# Designing a minibinder against a strand of LptA

A β-strand's backbone can offer hydrogen bonds to a partner, but water satisfies those groups too. A binder must replace that water while accommodating the side chains alongside, which at this site are a mixture of acidic, basic and aromatic groups. The target is LptA, a bacterial lipopolysaccharide export protein, and the binder has 78 residues.

Target sequence: MQRLTDIKTGLLLACWLLAAPAPSADEGQREPVTIEADSAVFDERQGQSTYTGHVVITQGGMQVRADEVTVYIEGEALKRIVARGEPVRFRQRREGEKEILGEARRLDYRADDEHLLLQDQAWLTQGGNRFSGQRIEYDMRQERVRAAQGKDGGQRVRVTIQPKSKSSPPVGE

Starting binder: MYRALIRIPYAPESEAALDAFFAEQRDYYKRTYGVDIRAEDDPEGDGGSRIFFLRQKEPNLAQLAQDFLMQLRRVVRQ

In silico complex, binder last:
Amino acid sequence: MQRLTDIKTGLLLACWLLAAPAPSADEGQREPVTIEADSAVFDERQGQSTYTGHVVITQGGMQVRADEVTVYIEGEALKRIVARGEPVRFRQRREGEKEILGEARRLDYRADDEHLLLQDQAWLTQGGNRFSGQRIEYDMRQERVRAAQGKDGGQRVRVTIQPKSKSSPPVGE
Amino acid sequence: MYRALIRIPYAPESEAALDAFFAEQRDYYKRTYGVDIRAEDDPEGDGGSRIFFLRQKEPNLAQLAQDFLMQLRRVVRQ
């Protein structure tokens, strides 16, 4: 019974005979990335793609809206997304977690370390807390926000804390 | 209306294959997705480059253009 039904198992046996994982289809896989725009230009000589007009990037619970987006690809791997708009809008929703909303005139996403940078008239909210400044960094892996002013001049850092959360059931409880 | 442009260089040896590929895929994209595709020689091309213009009513054109480009890459490398 093992032999003839083991063609697939033969593959798996070669991989797990020693409890070693073999090829994995889902390691690090993300939801598909979808980009919509009024127009797109793919220039193979330069290895980059530019999307213009009501650009919407969606991946799972993440969405970016912008006027223009440049996508940098090396080989077949996404490396970087640069977006511009007045404003660029960012949203991230995770089940059971606080929503992240942000705006800036420029957004720079680096795929390798999942680092998001919002620049120029930037603000971001995380669970009711609001951060604003010339530069806001968001580490998507650690869900940490850092805001900074530009070197000289530029928008000062401002943080607004929302004091109330589910502090109370006023209804007789 | 949505639009896409693909600029892609090709070796002279690939031109016939590229032409045959485009002739077949143009009709397929039109019937299957409602995408219109035109092709012109790239005037900025230096020794072989072509521009494809795509347009469609649906907002997923950028994705369909990406799929078309992936196939083009295979043809021009042969």

Every structure and binding effect here comes from computation, not experiment.

Initially, the binder's first strand pairs with the target from D38 to E44, and its second helix lies over target F42 and Y51. Each mutant is made from, and compared with, the best design so far, called the parent sequence. All swaps are in the binder.

## R3N/A62S

What does R3N/A62S do to the interaction with the target?

Prediction: Nothing notable; the interaction holds. On the binder's first strand, N3 keeps arginine's backbone hydrogen bonds to target D38 and A40, which need no particular side chain. On the helix, S62 trades alanine's packing against target Y51 for a hydrogen bond to the target's I35 backbone, perhaps an even exchange. The parent sequence stays.

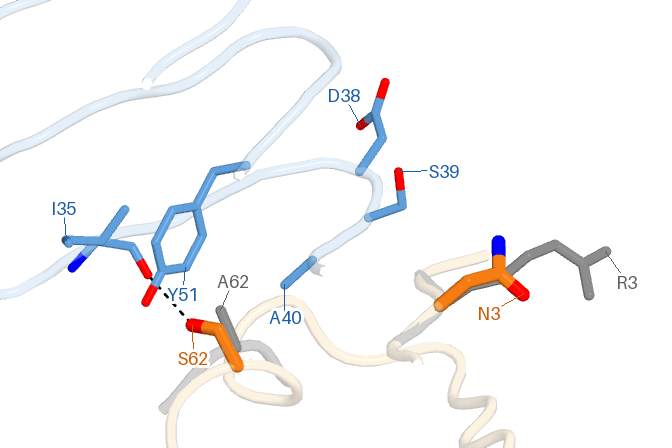
R3N/A62S near target I35, D38, A40 and Y51, with old side chains gray, new ones orange and target residues blue. Each close-up shows one of several predicted models, with close polar atoms joined by dashes; the text follows the consensus of the predictions, so the two can differ.

## R3H/L69F

Suppose R3H/L69F is introduced. What happens to binding?

Prediction: Binding stays put, so neither swap is kept. H3 preserves the strand pairing, and helix residue F69 rests on target F42 and E44 as leucine does. New contacts elsewhere, including a hydrogen bond from binder Q66 to target Y51, bring no evident benefit.

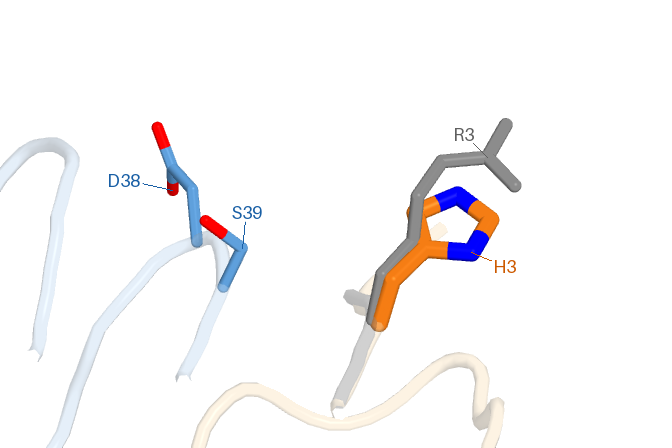
R3H beside target D38 and S39.

## L5P/D42P

What does L5P/D42P do to affinity for the target?

Prediction: It sharply reduces expected affinity, and no reliable complex emerges. Binder L5 normally touches target V41 and forms backbone hydrogen bonds with target A40 and F42. Proline lacks an amide hydrogen and probably breaks that pairing. Binder D42 only grazes target R45 from a loop, though proline there could disturb the fold. Both swaps are dropped.

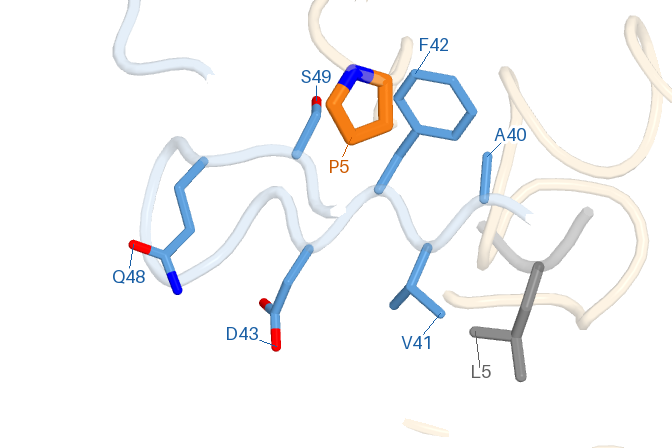
L5P laid onto the parent's pose, near target A40, V41 and F42.

## L69Y/M70G

True or false: compared with the parent sequence, L69Y/M70G changes binding very little.

Prediction: False; modelled binding improves. Y69 retains leucine's packing on target F42 and E44 and adds a hydrogen bond to E44, something phenylalanine's side chain cannot do. Farther along the helix, binder R73 bonds to the target's G75 backbone, binder R77 forms a salt bridge with target E44, and binder Q63 bonds to the target's I35 backbone. Position 70 has no steady contact before or after, but may contribute indirectly. This mutant becomes the parent sequence.

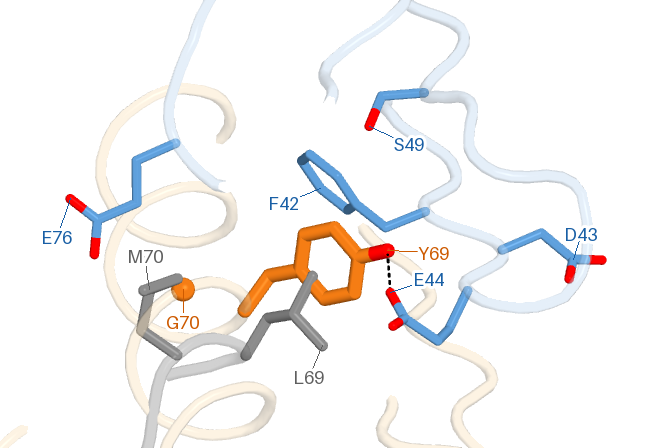
L69Y/M70G near target F42, E44 and E76.

## R3S/A62V

Is R3S/A62V a favourable change for binding the target?

Prediction: Yes, it is computed to be favourable. Where binder A62 touches only target Y51, valine also reaches target A37, S39 and A40, plausibly filling spare room. S3 maintains the backbone pairing. The gain comes despite losing the bonds from binder Q63 and R77 and the packing of binder A4 on target A40. Both swaps enter the parent sequence.

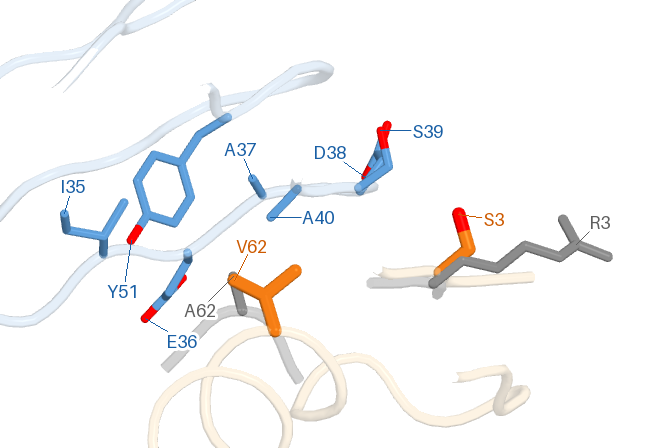
R3S/A62V among target A37, D38, S39, A40 and Y51.

## I6T/Y69Q

Does I6T/Y69Q make this a weaker binder?

Prediction: Yes, a much weaker one in the model, and it is discarded. T6 on the strand and Q69 on the helix still touch target F42, and Q69 still hydrogen-bonds to target E44. The contacts alone do not explain the drop, but both replacements are smaller and more polar, so they probably cover the phenyl ring less well.

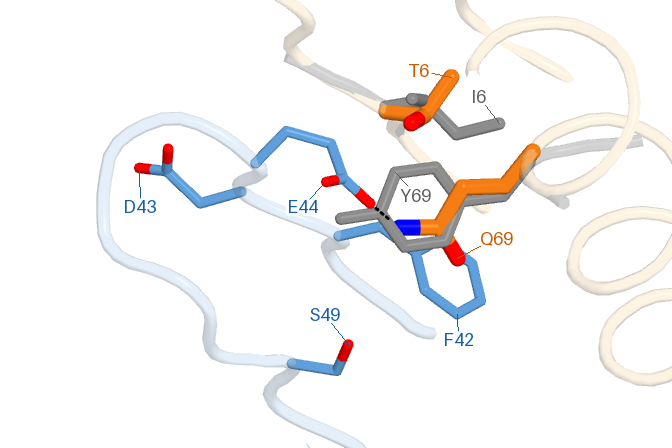
I6T/Y69Q around target F42 and E44.

## S3H/L5E

Say what S3H/L5E does to the interaction with the target.

Prediction: The computed interaction is essentially unchanged, and the parent sequence stands. Both strand positions keep their backbone hydrogen bonds, and E5 lies against target V41 as leucine does. Position 5 apparently tolerates a charge provided its backbone can still pair.

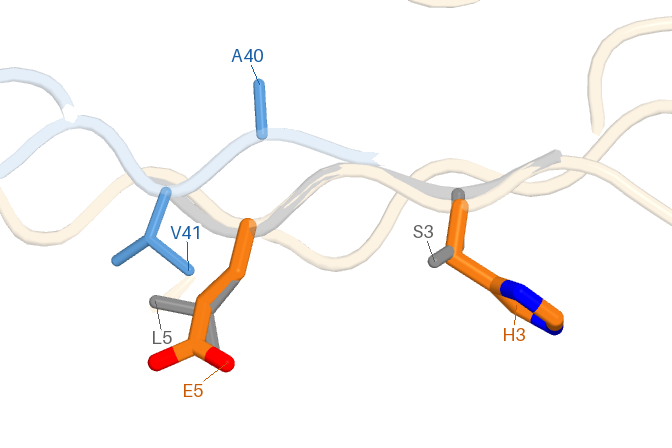
S3H/L5E by target A40 and V41, with the parent laid onto the mutant's pose.

## Y2R/R7V

If Y2R/R7V is introduced, what happens to binding?

Prediction: Expected binding decreases steeply. R2 adds a salt bridge to target D38, which tyrosine merely lies against. V7 keeps the backbone bonds to target F42 and E44 and touches target R45 as well as D43. However, the binder shifts, and its S3 loses a backbone bond to target D38. Removing arginine beside acidic target D43 may also cost something. Neither swap is retained.

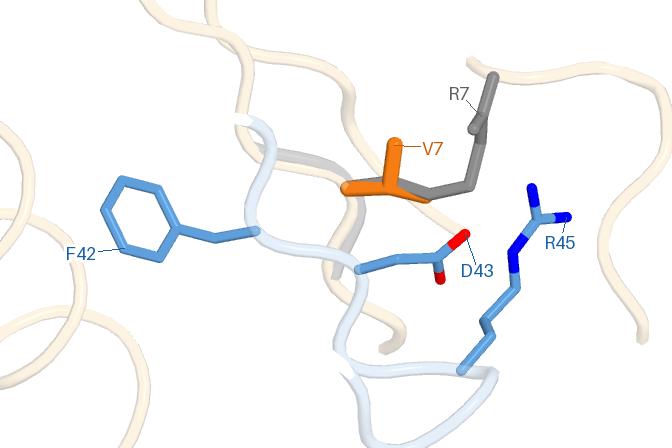
R7V near target F42, D43 and R45, with the parent laid onto the mutant's pose.

## M1Y/A65P/Q66R

How does M1Y/A65P/Q66R affect affinity for the target?

Prediction: Modelled affinity falls greatly, leaving no credible binding geometry. In the parent sequence, terminal M1 only brushes target D38, and A65 brushes target F42, while Q66 covers F42 and hydrogen-bonds to target Y51. Proline probably disrupts the helix carrying these last two residues, although losing glutamine could matter too. The mutant is set aside.

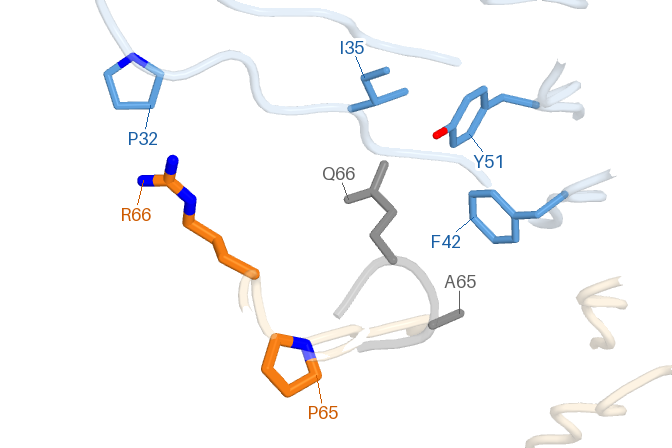
A65P/Q66R laid onto the parent's pose, near target I35, F42 and Y51.

## S3F/Y69R/R77Y

True or false: S3F/Y69R/R77Y leaves binding much as it is in the parent sequence.

Prediction: False; computed binding deteriorates badly, with no dependable complex to inspect. Binder S3 pairs through its backbone, and R77 has no steady contact in this parent. The likeliest problem is replacing Y69, whose ring lies on target F42, with a flexible, charged chain, but the three effects cannot be separated. None is carried forward.

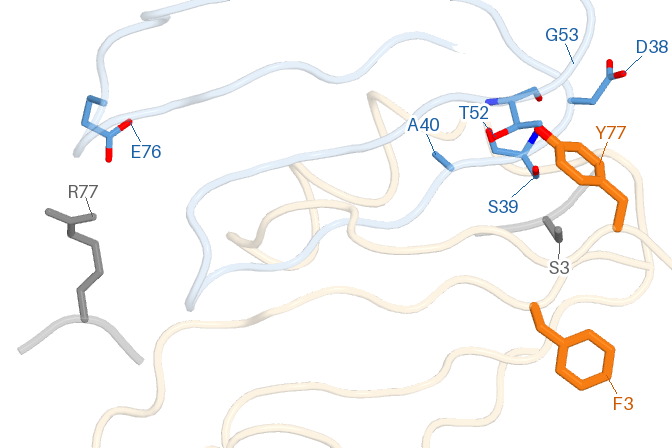
S3F/R77Y laid onto the parent's pose, with target D38, S39, A40 and E76.

## S3E/A4I

Would S3E/A4I be favourable for binding the target?

Prediction: No, it is strongly unfavourable in the model and is dropped. I4 presses against target S39, A40 and F42, where alanine scarcely reaches, but binder V62 loses its contacts with S39 and A40. E3 gives up the pairing with target D38 and A40 for a backbone hydrogen bond to target S39. Crowding by isoleucine, or repulsion between glutamate and target D38, could be responsible.

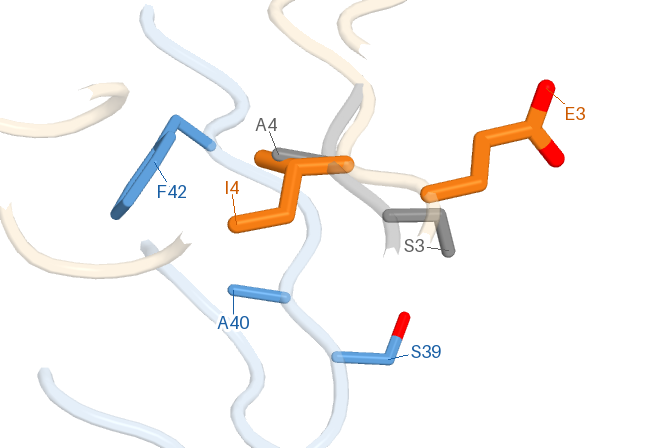
S3E/A4I near target S39, A40 and F42, with the parent laid onto the mutant's pose.

## S14K/Q63R/A65G

Is the S14K/Q63R/A65G mutant a weaker binder?

Prediction: Not weaker; it is expected to be stronger, and it becomes the parent sequence. The swapped residues explain little directly. Position 14, on the first helix, stays out of contact, R63 newly grazes target T34, and G65 skims target F42 as alanine does. Binder V62 loses target A37, but binder R77 regains its salt bridge with target E44, so a subtle repositioning may help.

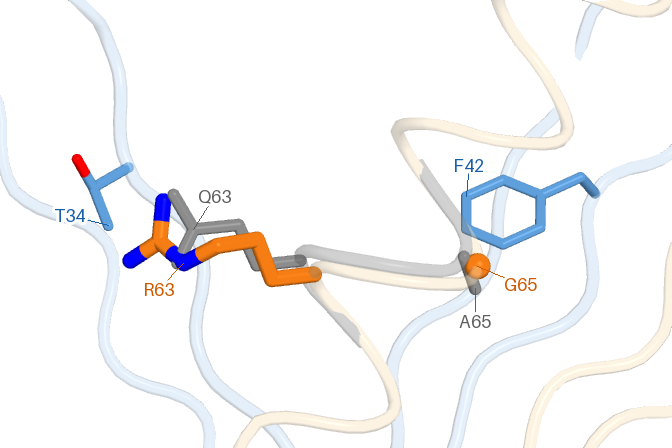
Q63R/A65G near target T34 and F42.

## R63D/Q66E

What does R63D/Q66E do to the interaction?

Prediction: It loosens the modelled interaction drastically, and no trustworthy arrangement remains. Binder R63 has only a light contact with target T34, but Q66 sits on target F42 and bonds to target Y51. Glutamate there would bring a poorly solvated charge against aromatic rings, and two added acids may suit this acidic region badly. The parent sequence is kept.

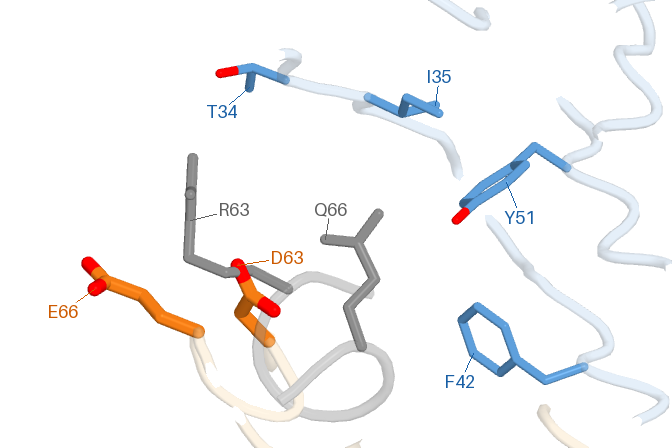
R63D/Q66E laid onto the parent's pose, near target T34, F42 and Y51.

## S3H/R50K/Q66H

With S3H/R50K/Q66H in place, what happens to binding?

Prediction: Computed binding decreases substantially, so the swaps are dropped. H3 keeps its backbone bonds, as in earlier mutants, and position 50, on the binder's third strand, has no steady contact either way. H66 still touches target F42 but loses glutamine's hydrogen bond to target Y51, making it the leading suspect.

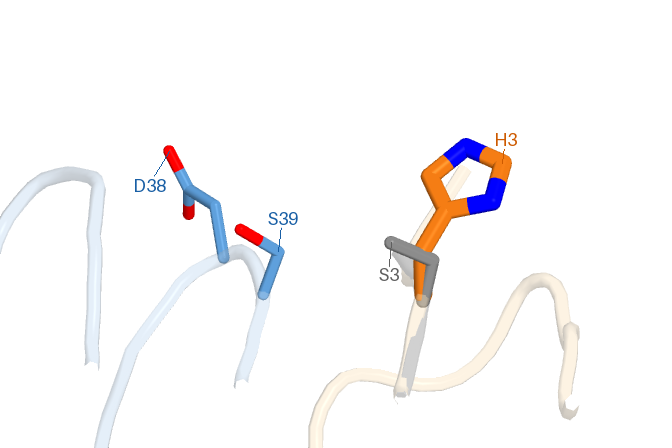
S3H next to target D38 and S39.

## V62L/R77Y

What effect does V62L/R77Y have on affinity?

Prediction: It reduces expected affinity. L62 keeps target A40 and Y51 but touches A37 in place of S39, perhaps fitting less snugly than valine. Y77 packs against and hydrogen-bonds to target E44, at the cost of arginine's salt bridge. Binder R73 also loses its bond to the target's G75 backbone. The parent sequence stays.

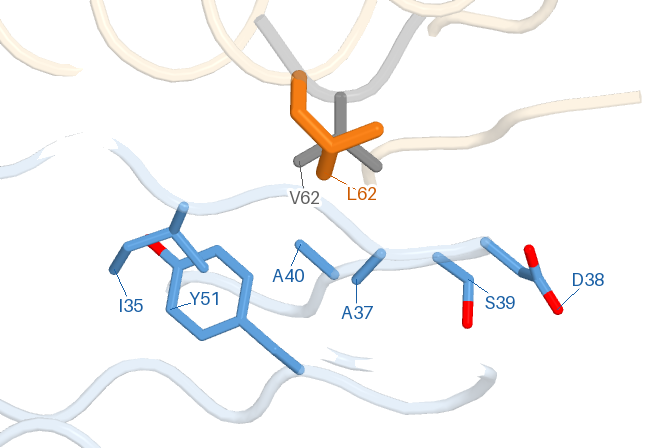
V62L among target A37, S39, A40 and Y51.

## P9Q/Y69L

True or false: P9Q/Y69L makes little difference to binding.

Prediction: False; modelled binding deteriorates, and neither swap is kept. L69 still packs on target F42 and E44 but cannot hydrogen-bond to the carboxylate. At the strand's end, Q9 retains proline's contact with target R45 but not E44. Binder R73 also loses its packing on target E44 and its bond to target G75, suggesting that these contacts support one another.

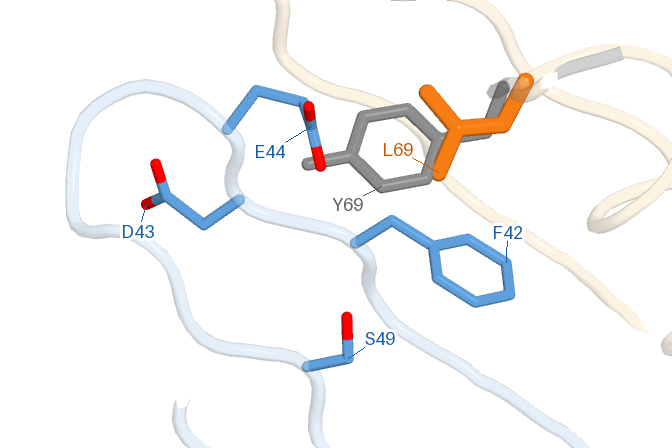
Y69L beside target F42 and E44.

## I8V/V62Q

Is I8V/V62Q favourable for binding?

Prediction: No, it is computed to be very unfavourable and is discarded. The shorter V8 on the strand hardly reaches target E44, which isoleucine packs against. Q62 stays on target Y51 and bonds to the target's A37 backbone, but loses valine's packing on target S39 and A40. The new polar contact apparently cannot repay the lost packing.

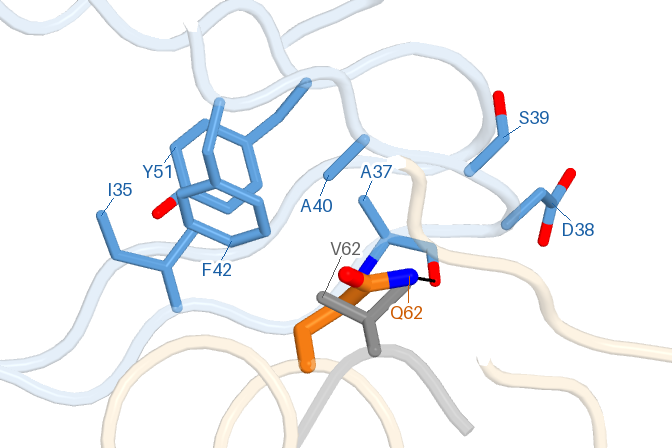
V62Q among target A37, S39, A40 and Y51.

## Y2H/R7N

Does Y2H/R7N make for a weaker binder?

Prediction: Yes, a far weaker one in the model, so the parent sequence stands. H2 still lies on target D38 and adds a hydrogen bond to its backbone, while N7 preserves the pairing with target F42 and E44. These contacts do not explain the loss. As with Y2R/R7V, either tyrosine's broad ring or arginine's charge near target acids may be missed.

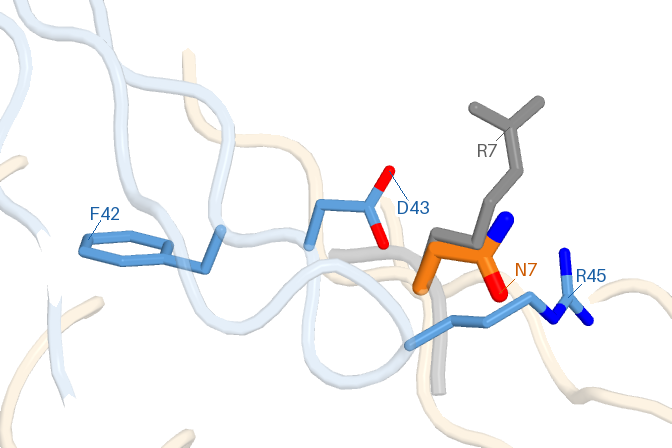
R7N near target F42, D43 and R45.

## The resulting design

The best design carries R3S/S14K/A62V/Q63R/A65G/L69Y/M70G. Its predicted binding is far better than the starting binder's, and its interface is modelled with confidence.

Final binder: MYSALIRIPYAPEKEAALDAFFAEQRDYYKRTYGVDIRAEDDPEGDGGSRIFFLRQKEPNLVRLGQDFYGQLRRVVRQ

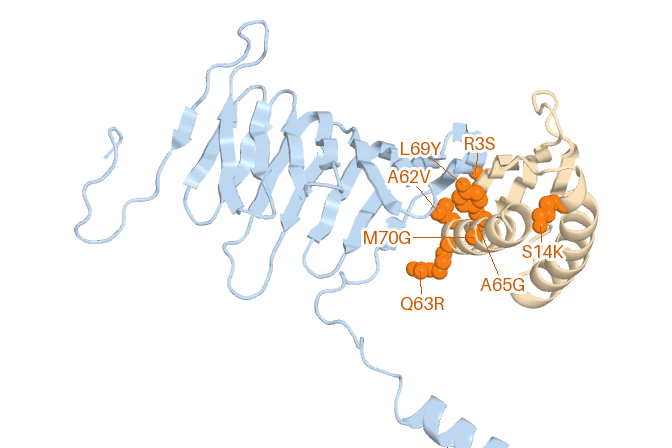
The final complex, with the target pale blue, the binder pale orange and side chains changed from the start as orange spheres.

## What this target wants

The predictions favor an unbroken strand pairing, with binder positions 3, 5 and 7 bonding to the backbone of target D38, A40, F42 and E44. Positions 3 and 5 accept varied side chains, while binder Y2 and R7 seem worth keeping, although they are only ever swapped together.

Packing appears to work best with compact, nonpolar valine at binder position 62 against target S39, A40 and Y51, and with binder I6 and Y69 covering target F42. Neutral glutamine at position 66 links that ring to target Y51. Around target E44, the favored arrangement combines packing from binder I8 and P9, a hydrogen bond from Y69, and salt bridges from R73 and R77.

The models argue against proline within the paired strand or contacting helix, added acids at binder positions 63 and 66, an acid at 3 combined with bulk at 4, and polar replacements for the nonpolar cover on target F42. Because every mutant combines swaps, these preferences remain inferences about predicted binding.